The target is endolytic peptidoglycan transglycosylase RlpA from Sphingomonadales.

Target sequence: MRRAPTIRWTSMGVAALMLSACAGGNFRPVSDTPVRIGQPYSVRGVTYVPAAAPAYDALGYASWYGNESGNRTANGEKFHAGWITAAHTTLPLPTYVEVTALDSGRRILVRVNDRGPFLRGRIIDLSRGAAEELGIRAQGHAPVRVRRVEPSEKDRKRLRSGKPAAALPRVPERELQQLRTQLAQGR

Starting nanobody (VHH), numbered sequentially along the chain: QVQLVESGGGVVQPGRSLRLSCAASGFTFSDWDMGWYRQAPGKQRELVASISNGGYFKNYADSVKGRFTISRDNSKNTMYLQMNSLKPEDTAVYYCAKIINRLNSEGYDYWGQGTQVTVSS

Backbone model:
Amino acid sequence: MRRAPTIRWTSMGVAALMLSACAGGNFRPVSDTPVRIGQPYSVRGVTYVPAAAPAYDALGYASWYGNESGNRTANGEKFHAGWITAAHTTLPLPTYVEVTALDSGRRILVRVNDRGPFLRGRIIDLSRGAAEELGIRAQGHAPVRVRRVEPSEKDRKRLRSGKPAAALPRVPERELQQLRTQLAQGR
Amino acid sequence: QVQLVESGGGVVQPGRSLRLSCAASGFTFSDWDMGWYRQAPGKQRELVASISNGGYFKNYADSVKGRFTISRDNSKNTMYLQMNSLKPEDTAVYYCAKIINRLNSEGYDYWGQGTQVTVSS
């Protein structure tokens, strides 16, 4: 089997990129500290610039992913497909987000610990466990709102151990219709 | 072992069509985004089309948009590229690819041996 070209890192500004030489070694313990923002990086000709983004709130599409190559997330943790996690291209790692499915009004708390997706049309890729918890696994994709939040330590501890956070009330249909309209208009 | 086998290449005149196929094995096909790369002589390899694991999201390079259509059949572990209105600049080796959408220090796209497409008058 022929292997694909390596994904290239490019620096778009500040300071030397700190590369880890120990790929596939020990995993970082699952911990909310330190938070890693990271340097600008490029994937398939597109440059992504991670940022603090404390008020992040975006509409877009989610998909989910299962077994991809590598058991390590971008912030160095072990990947658990059944945990409630996600990949995002620019949020700090880890960041907690509330993900709302705009079709059903279901919403869940998700721990972002990875980088991706790198193809246009999606703003977040959920773990299989997160997709199950949001109720979109069978559909494979969904329109979503992704909003950065700061959950209680109780909810953080649950998510760091692979358990769902406390259940959240559904979003009322009137609000969902407004959000769907905004998404359709490119907002 | 991951295997990607391309077929359907050939020599055609400008304006004609070809349909490429990619048979995949050795991994859970429906879990993965897939794509088509091409490499013309003396050029860098470029991603010309991609399709999400469920088939909902598709992306195209500007040079092929409106002429090429990517599709997949997860029940057959097969991806396709319908290439219409072929031009001489489409001449290249076309590679089926398994796309890595997570970043890590060892992330790679995987591709097969390729199939030659030659568009000449």

All structures and outcomes here are computed predictions, and none has been verified by measurement.

## Design 1: N101R, Y108V

Annotation for N101R with Y108V: predicted to be strongly affinity-reducing. In the starting binder's CDR3, Asn101 hydrogen-bonds to the backbone of target Phe118 and rests against Leu119, while binder Tyr108 lies against target Arg3. The variant cannot be placed reliably on the target, so neither change can be singled out. The starting sequence remains the working design.

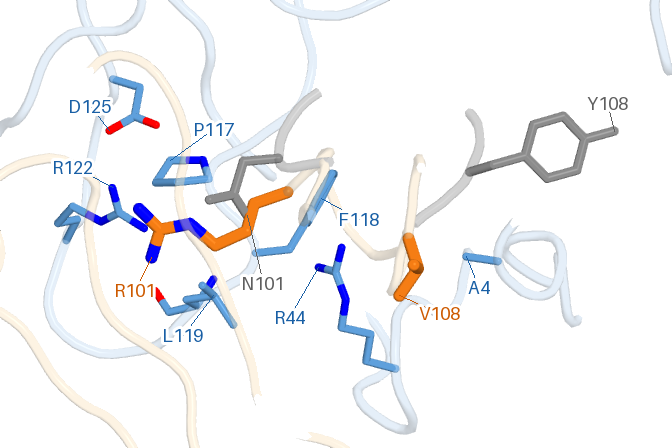
N101R and Y108V overlaid on the earlier pose near target Ala4, Phe118 and Leu119, with old side chains gray, new ones orange and target residues blue. In every panel, a dashed line is a polar contact in that particular model; the text follows the consensus of the predictions, so the two can differ.

## Design 2: N59L, L103F, Y108W

The N59L, L103F and Y108W changes seem to hurt predicted binding. In CDR2, Leu59 keeps the contact with target Arg120 and adds Leu119. In CDR3, Phe103 retains the backbone hydrogen bond with target Arg115 but trades Trp9, Tyr41 and Phe118 for Val14, Met18 and Ala74, perhaps because the ring does not fit where leucine sits. Binder Trp108 only grazes target Arg3, and binder Asn53 loses its bond to target Trp64. All three changes are dropped.

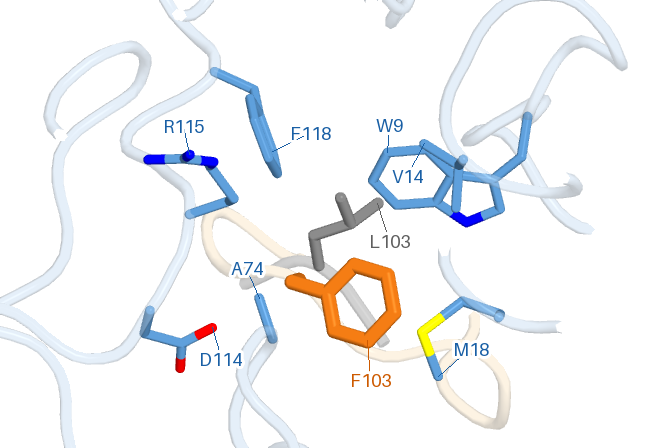
L103F among target Trp9, Val14, Met18, Ala74, Arg115 and Phe118.

## Design 3: Y56N, E106Y

What is modeled here is Y56N with E106Y, and the pair appears to impair binding. Beforehand, CDR2 Tyr56 leans on target His141, and CDR3 Glu106 just brushes target Ala23. Losing the ring at 56 or adding one at 106 could be responsible, but the variant's placement is too uncertain to tell. Neither is kept.

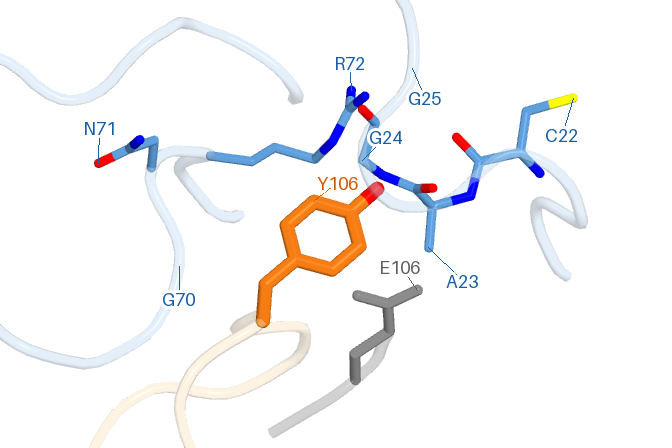
E106Y overlaid on the earlier pose near target Ala23, Gly70 and Arg72.

## Design 4: N53Q

Evaluating N53Q: this binder is predicted to bind about as strongly as the working design. In CDR2, either amide hydrogen-bonds to the backbone of target Trp64, so the site apparently tolerates the extra length. A new contact between binder Arg102 and target Ser69 brings no clear benefit. Asn53 stays.

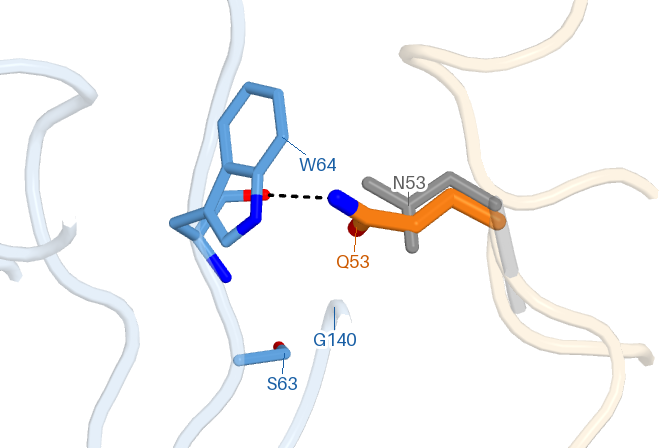
N53Q beside target Ser63, Trp64 and Gly140.

## Design 5: N59D

Against this target, the N59D variant is predicted to be about as good a binder as the working design. Like asparagine, binder Asp59 sits against target Arg120, and its negative charge adds a salt bridge. Binder Arg102 also pairs with target Glu68. The cost of stripping water from these charges may cancel their attraction. Asn59 stays.

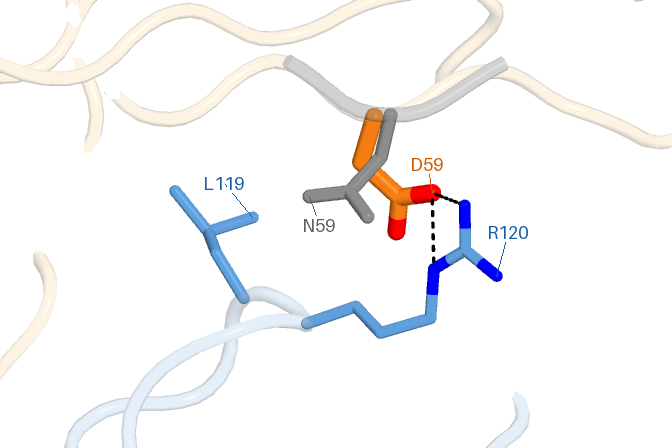
N59D beside target Leu119 and Arg120.

## Design 6: S52Q, L103G, E106G

Annotation for S52Q, L103G and E106G: predicted to be affinity-enhancing. In CDR2, Ser52 hardly reaches target Arg122. The longer Gln52 lies against it and hydrogen-bonds to target Ser63 and the Gly140 backbone.

In CDR3, Gly103 gives up leucine's hydrophobic contacts, keeps the backbone bond with target Arg115 and adds one to Asp114. Gly106 has no lasting contact. The binder shifts, with its Asn101 bonding to target Arg44 and its Asn104 meeting target Ala74. Longer reach in CDR2 and a more pliable CDR3 may both contribute. This becomes the working design.

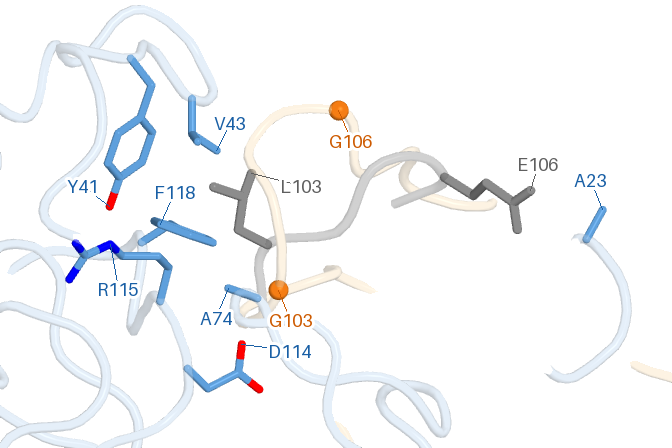
L103G and E106G near target Ala23, Tyr41, Asp114, Arg115 and Phe118.

## Design 7: N101R

The N101R change, now alone, seems to hurt predicted binding badly. Binder Asn101 hydrogen-bonds to target Arg44 and the Phe118 backbone while nestling against Pro117 and Leu119. With arginine, no dependable binding arrangement emerges. A long cation probably suits this snug, arginine-rich part of the target poorly. Asn101 stays.

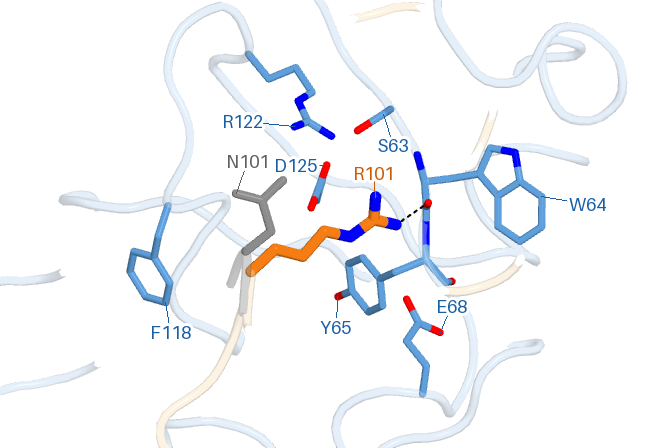
N101R near target Tyr65, Phe118, Arg122 and Asp125.

## Design 8: Q52Y, G103I

What is modeled in this case is Q52Y with G103I, and it appears to impair binding severely. Binder Tyr52 still touches target Arg122 but lacks glutamine's hydrogen bonds. Binder Ile103 recovers contacts with target Tyr41, Arg115 and Phe118 but loses the backbone bonds to Asp114 and Arg115. The pose moves, and binder Asn101 lets go of target Arg44 and Leu119. Added bulk seems a poor exchange for these hydrogen bonds, though the two changes cannot be separated. Both are dropped.

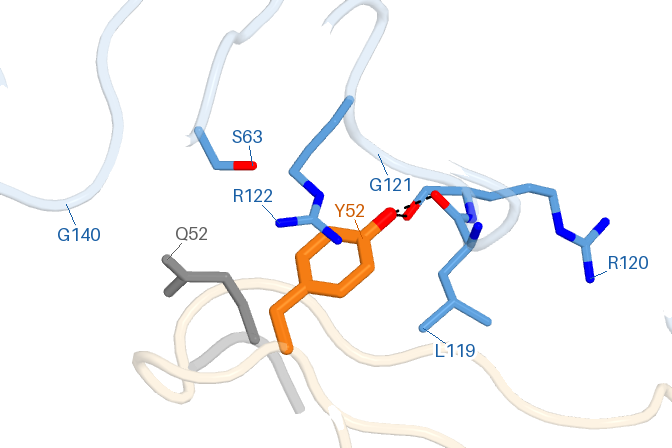
Q52Y beside target Ser63, Arg122 and Gly140.

## Design 9: Y108V

Evaluating Y108V: this binder is expected to bind about as strongly as the working design. In the current pose, binder Tyr108 has no persistent target contact, so there is probably little to lose. Val108 meets target Ala4 and binder Trp32 meets target Asn67, while binder Asp109 loses its salt bridge with target Arg44. Tyr108 stays.

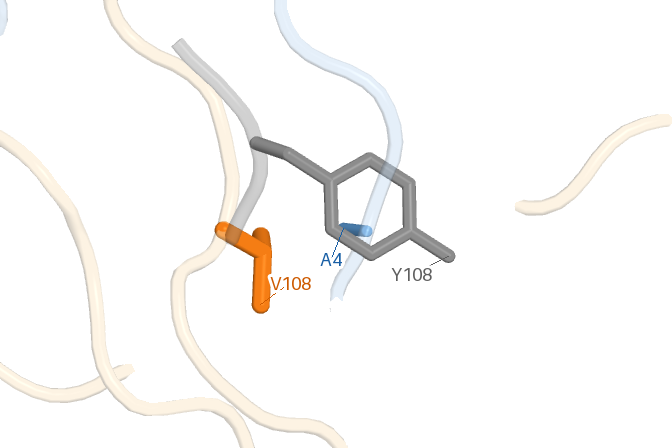
Y108V beside target Ala4, with the old binder overlaid on the new pose.

## Design 10: I100G, R102G

Against this target, the variant with I100G and R102G is predicted to be a better binder than the working design. In CDR3, Gly100 loses the backbone bond that Ile100 makes to target Arg44. Removing binder Arg102 sacrifices a salt bridge with target Asp114, a hydrogen bond to Gly70 and contacts with Tyr65, Ser69 and Phe79. Gly102 instead bonds backbone to backbone with target Arg115.

As the binder resettles, CDR1 Asp31 gains contact with target Trp64, a backbone bond with Gly66 and a salt bridge with Arg137, although binder Gln52 and Asn101 shed some contacts. A slimmer CDR3 may let the whole binding surface seat better, outweighing even a well-connected side chain. Both changes enter the working design.

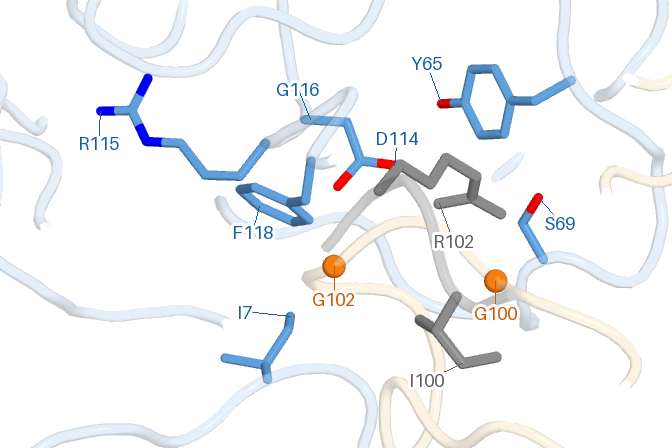
I100G and R102G near target Tyr65, Ser69, Asp114 and Arg115.

## Design 11: N101R

Annotation for N101R in this background: predicted to be affinity-reducing. Binder Asn101 now lies against target Tyr65 and hydrogen-bonds to Asp125. Arginine keeps only the Tyr65 contact, forming no salt bridge with Asp125 despite its opposite charge. The binder moves, separating its Gly102 from target Arg115 and its Tyr108 from target Arg3. Arginine again looks too large for the site and is dropped.

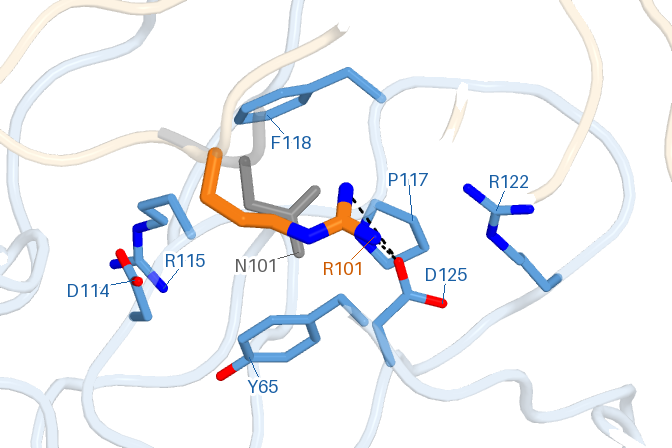
N101R among target Tyr65, Arg115, Arg122 and Asp125.

## Design 12: F57H, N59W, D109Y

The F57H, N59W and D109Y changes seem to hurt predicted binding greatly. Binder Phe57 normally fits against target Tyr61, Gly121, Arg122 and His141. Binder Asn59 bonds to the backbone of target Arg120, and binder Asp109 pairs with target Arg44 and the Ala4 backbone. The variant gives up a hydrophobic ring, a small amide and a negative charge at once. It has no trustworthy pose to show which matters most, and is discarded.

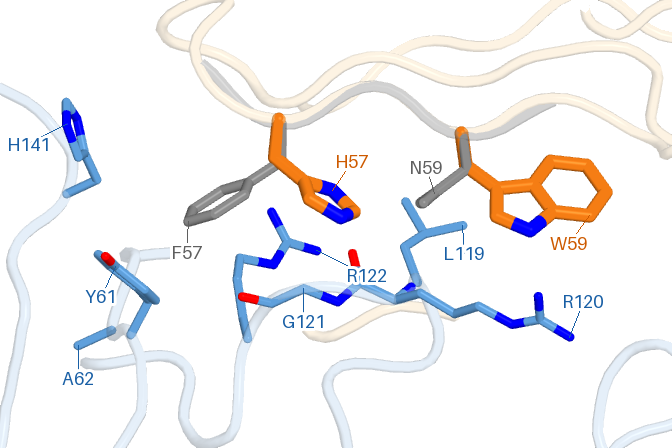
F57H and N59W overlaid on the earlier pose near target Tyr61, Arg120, Arg122 and His141.

## Design 13: D33E, I99N

What is modeled here is D33E with I99N, and the pair appears to impair binding sharply. In CDR1, Glu33 preserves aspartate's contact with target Leu119 and salt bridge with Arg122. In CDR3, Ile99 skims target Arg44 and Leu119, whereas Asn99 holds no stable contact. The damage seems indirect: the pose changes, and binder Asn59, Asn101 and Gly102 lose their bonds to target Arg120, Asp125 and Arg115, respectively. The longer acid might displace the binder, or Ile99 might support the loop's shape. Neither change is kept.

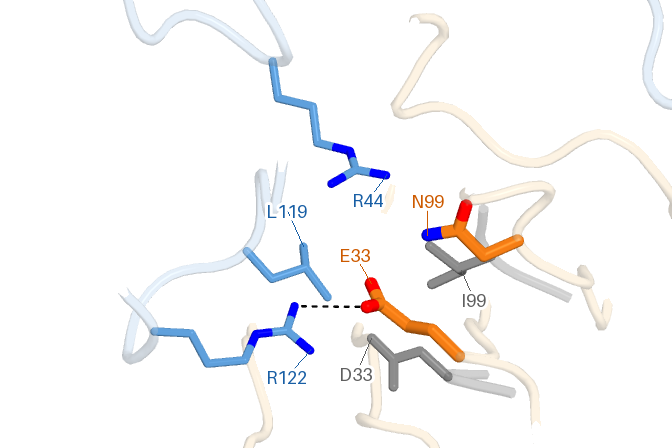
D33E and I99N near target Arg44, Leu119 and Arg122.

## Design 14: N104G

Evaluating N104G: this binder is predicted to bind more strongly than the working design. CDR3 Asn104 bonds backbone to backbone with target Arg72. Gly104 makes only glancing contact, and neighboring Ser105 takes over that bond. Binder Tyr60 and Asp109 gain hydrogen bonds to target Arg120 and Thr6, respectively, while binder Asn101 and Gly102 lose theirs to target Asp125 and Arg115. Glycine probably helps by letting the loop bend into a better fit. Gly104 is carried forward.

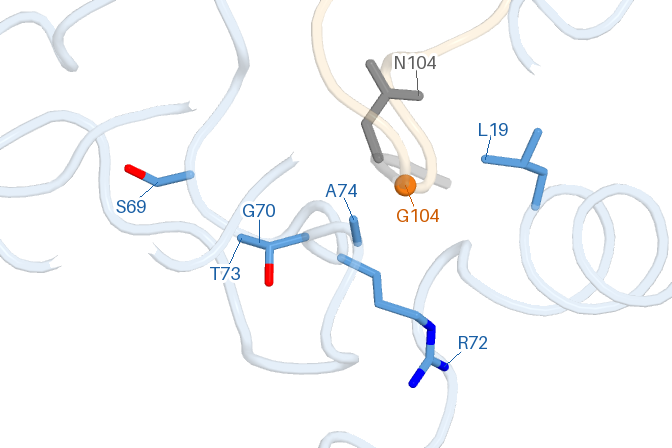
N104G beside target Arg72, Thr73 and Ala74.

## Design 15: D31S, N53F, G102L

Against this target, the variant with D31S, N53F and G102L is predicted to be a far worse binder than the working design. Binder Ser31 loses aspartate's hold on target Trp64 and Gly66. Binder Phe53 touches target Trp64, but its ring cannot replace asparagine's hydrogen bond. Binder Leu102 presses on target Tyr65, which glycine only skirts, and binder Asn101 loses its own contact there, possibly crowded out. New contacts from binder Trp32, Ile99 and Gly100 do not compensate. All three changes are dropped.

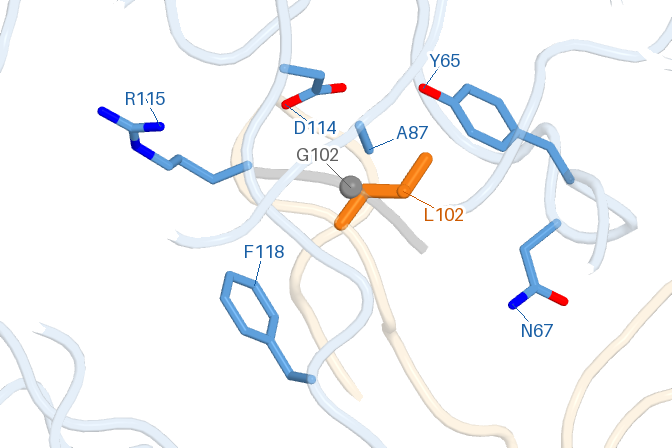
G102L among target Tyr65, Asp114, Arg115 and Phe118.

## Design 16: G104Y

The G104Y change seems to hurt predicted binding. Binder Tyr104 gains contact with target Ala74, but binder Ser105 loses its backbone bond with target Arg72. Both tyrosine and asparagine fare worse than glycine, suggesting that backbone freedom matters more here than side-chain contact. Gly104 stays.

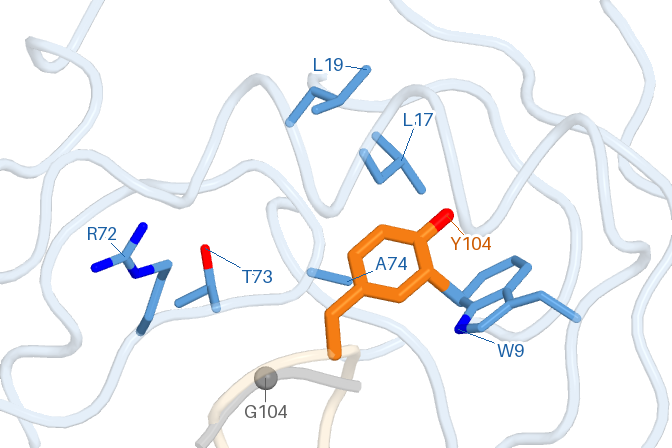
G104Y near target Arg72, Thr73 and Ala74.

## Design 17: Y108V

What is modeled this time is Y108V in the current working design, and it appears to impair binding severely. Binder Tyr108 now lies along target Arg3, Ala4 and Pro5, and the smaller valine maintains none of these contacts. The binder shifts, breaking the bonds from its Tyr60 to target Arg120 and its Ser105 to target Arg72. Gains at binder Tyr37, Asn101 and Gly102 do not make up for this. The same change is neutral in design 9, probably because the ring is not engaged in that pose. Tyr108 stays.

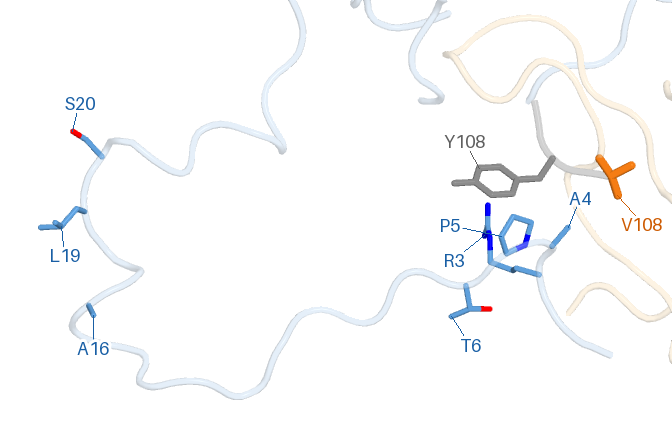
Y108V beside target Arg3, Ala4, Pro5 and Thr6.

## Final design

The best overall is design 14, predicted to bind far better than the start and modeled with a confident interface. It carries S52Q, I100G, R102G, L103G, N104G and E106G.

Final sequence: QVQLVESGGGVVQPGRSLRLSCAASGFTFSDWDMGWYRQAPGKQRELVASIQNGGYFKNYADSVKGRFTISRDNSKNTMYLQMNSLKPEDTAVYYCAKIGNGGGSGGYDYWGQGTQVTVSS

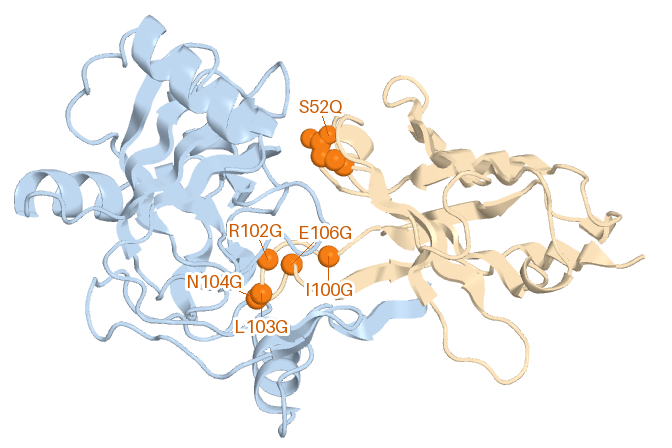
The final complex, with the target pale blue, the binder pale orange and side chains that differ from the start as orange spheres.

## What this target wants

The predictions favor a glycine-rich CDR3 that binds through its backbone, with binder Gly103, Ser105 and Gly107 meeting target Asp114, Arg72 and Thr6, respectively. Only the benefit of Gly104 is isolated, since the other new glycines arrive in combinations. Within the loop, compact Asn101 is preferred to arginine beside target Tyr65.

In CDR1 and CDR2, the favored design uses acids and amides. Binder Asp31 and Asn53 engage the target's Trp64–Gly66 stretch, Asp33 pairs with target Arg122, and Gln52 and Asn59 reach the target backbone at Gly140 and Arg120. Glutamine at 53 and aspartate at 59 are tolerated in the starting background.

Aromatic residues flank these polar contacts. Binder Tyr56 and Phe57 cover the patch around target His141, while binder Tyr108, Tyr110 and Trp111 line the target's N-terminal strand. Among the latter, acidic Asp109 pairs with target Arg44.

The predictions argue against arginine at binder position 101, tyrosine at 104, and shrinking Tyr108 once its ring is engaged. Combined changes also caution against bulk at 102 or 103 and against replacing the CDR2 amides with hydrophobic side chains. An added contact or salt bridge does not by itself improve predicted affinity, so each change is best judged by its effect on the whole pose.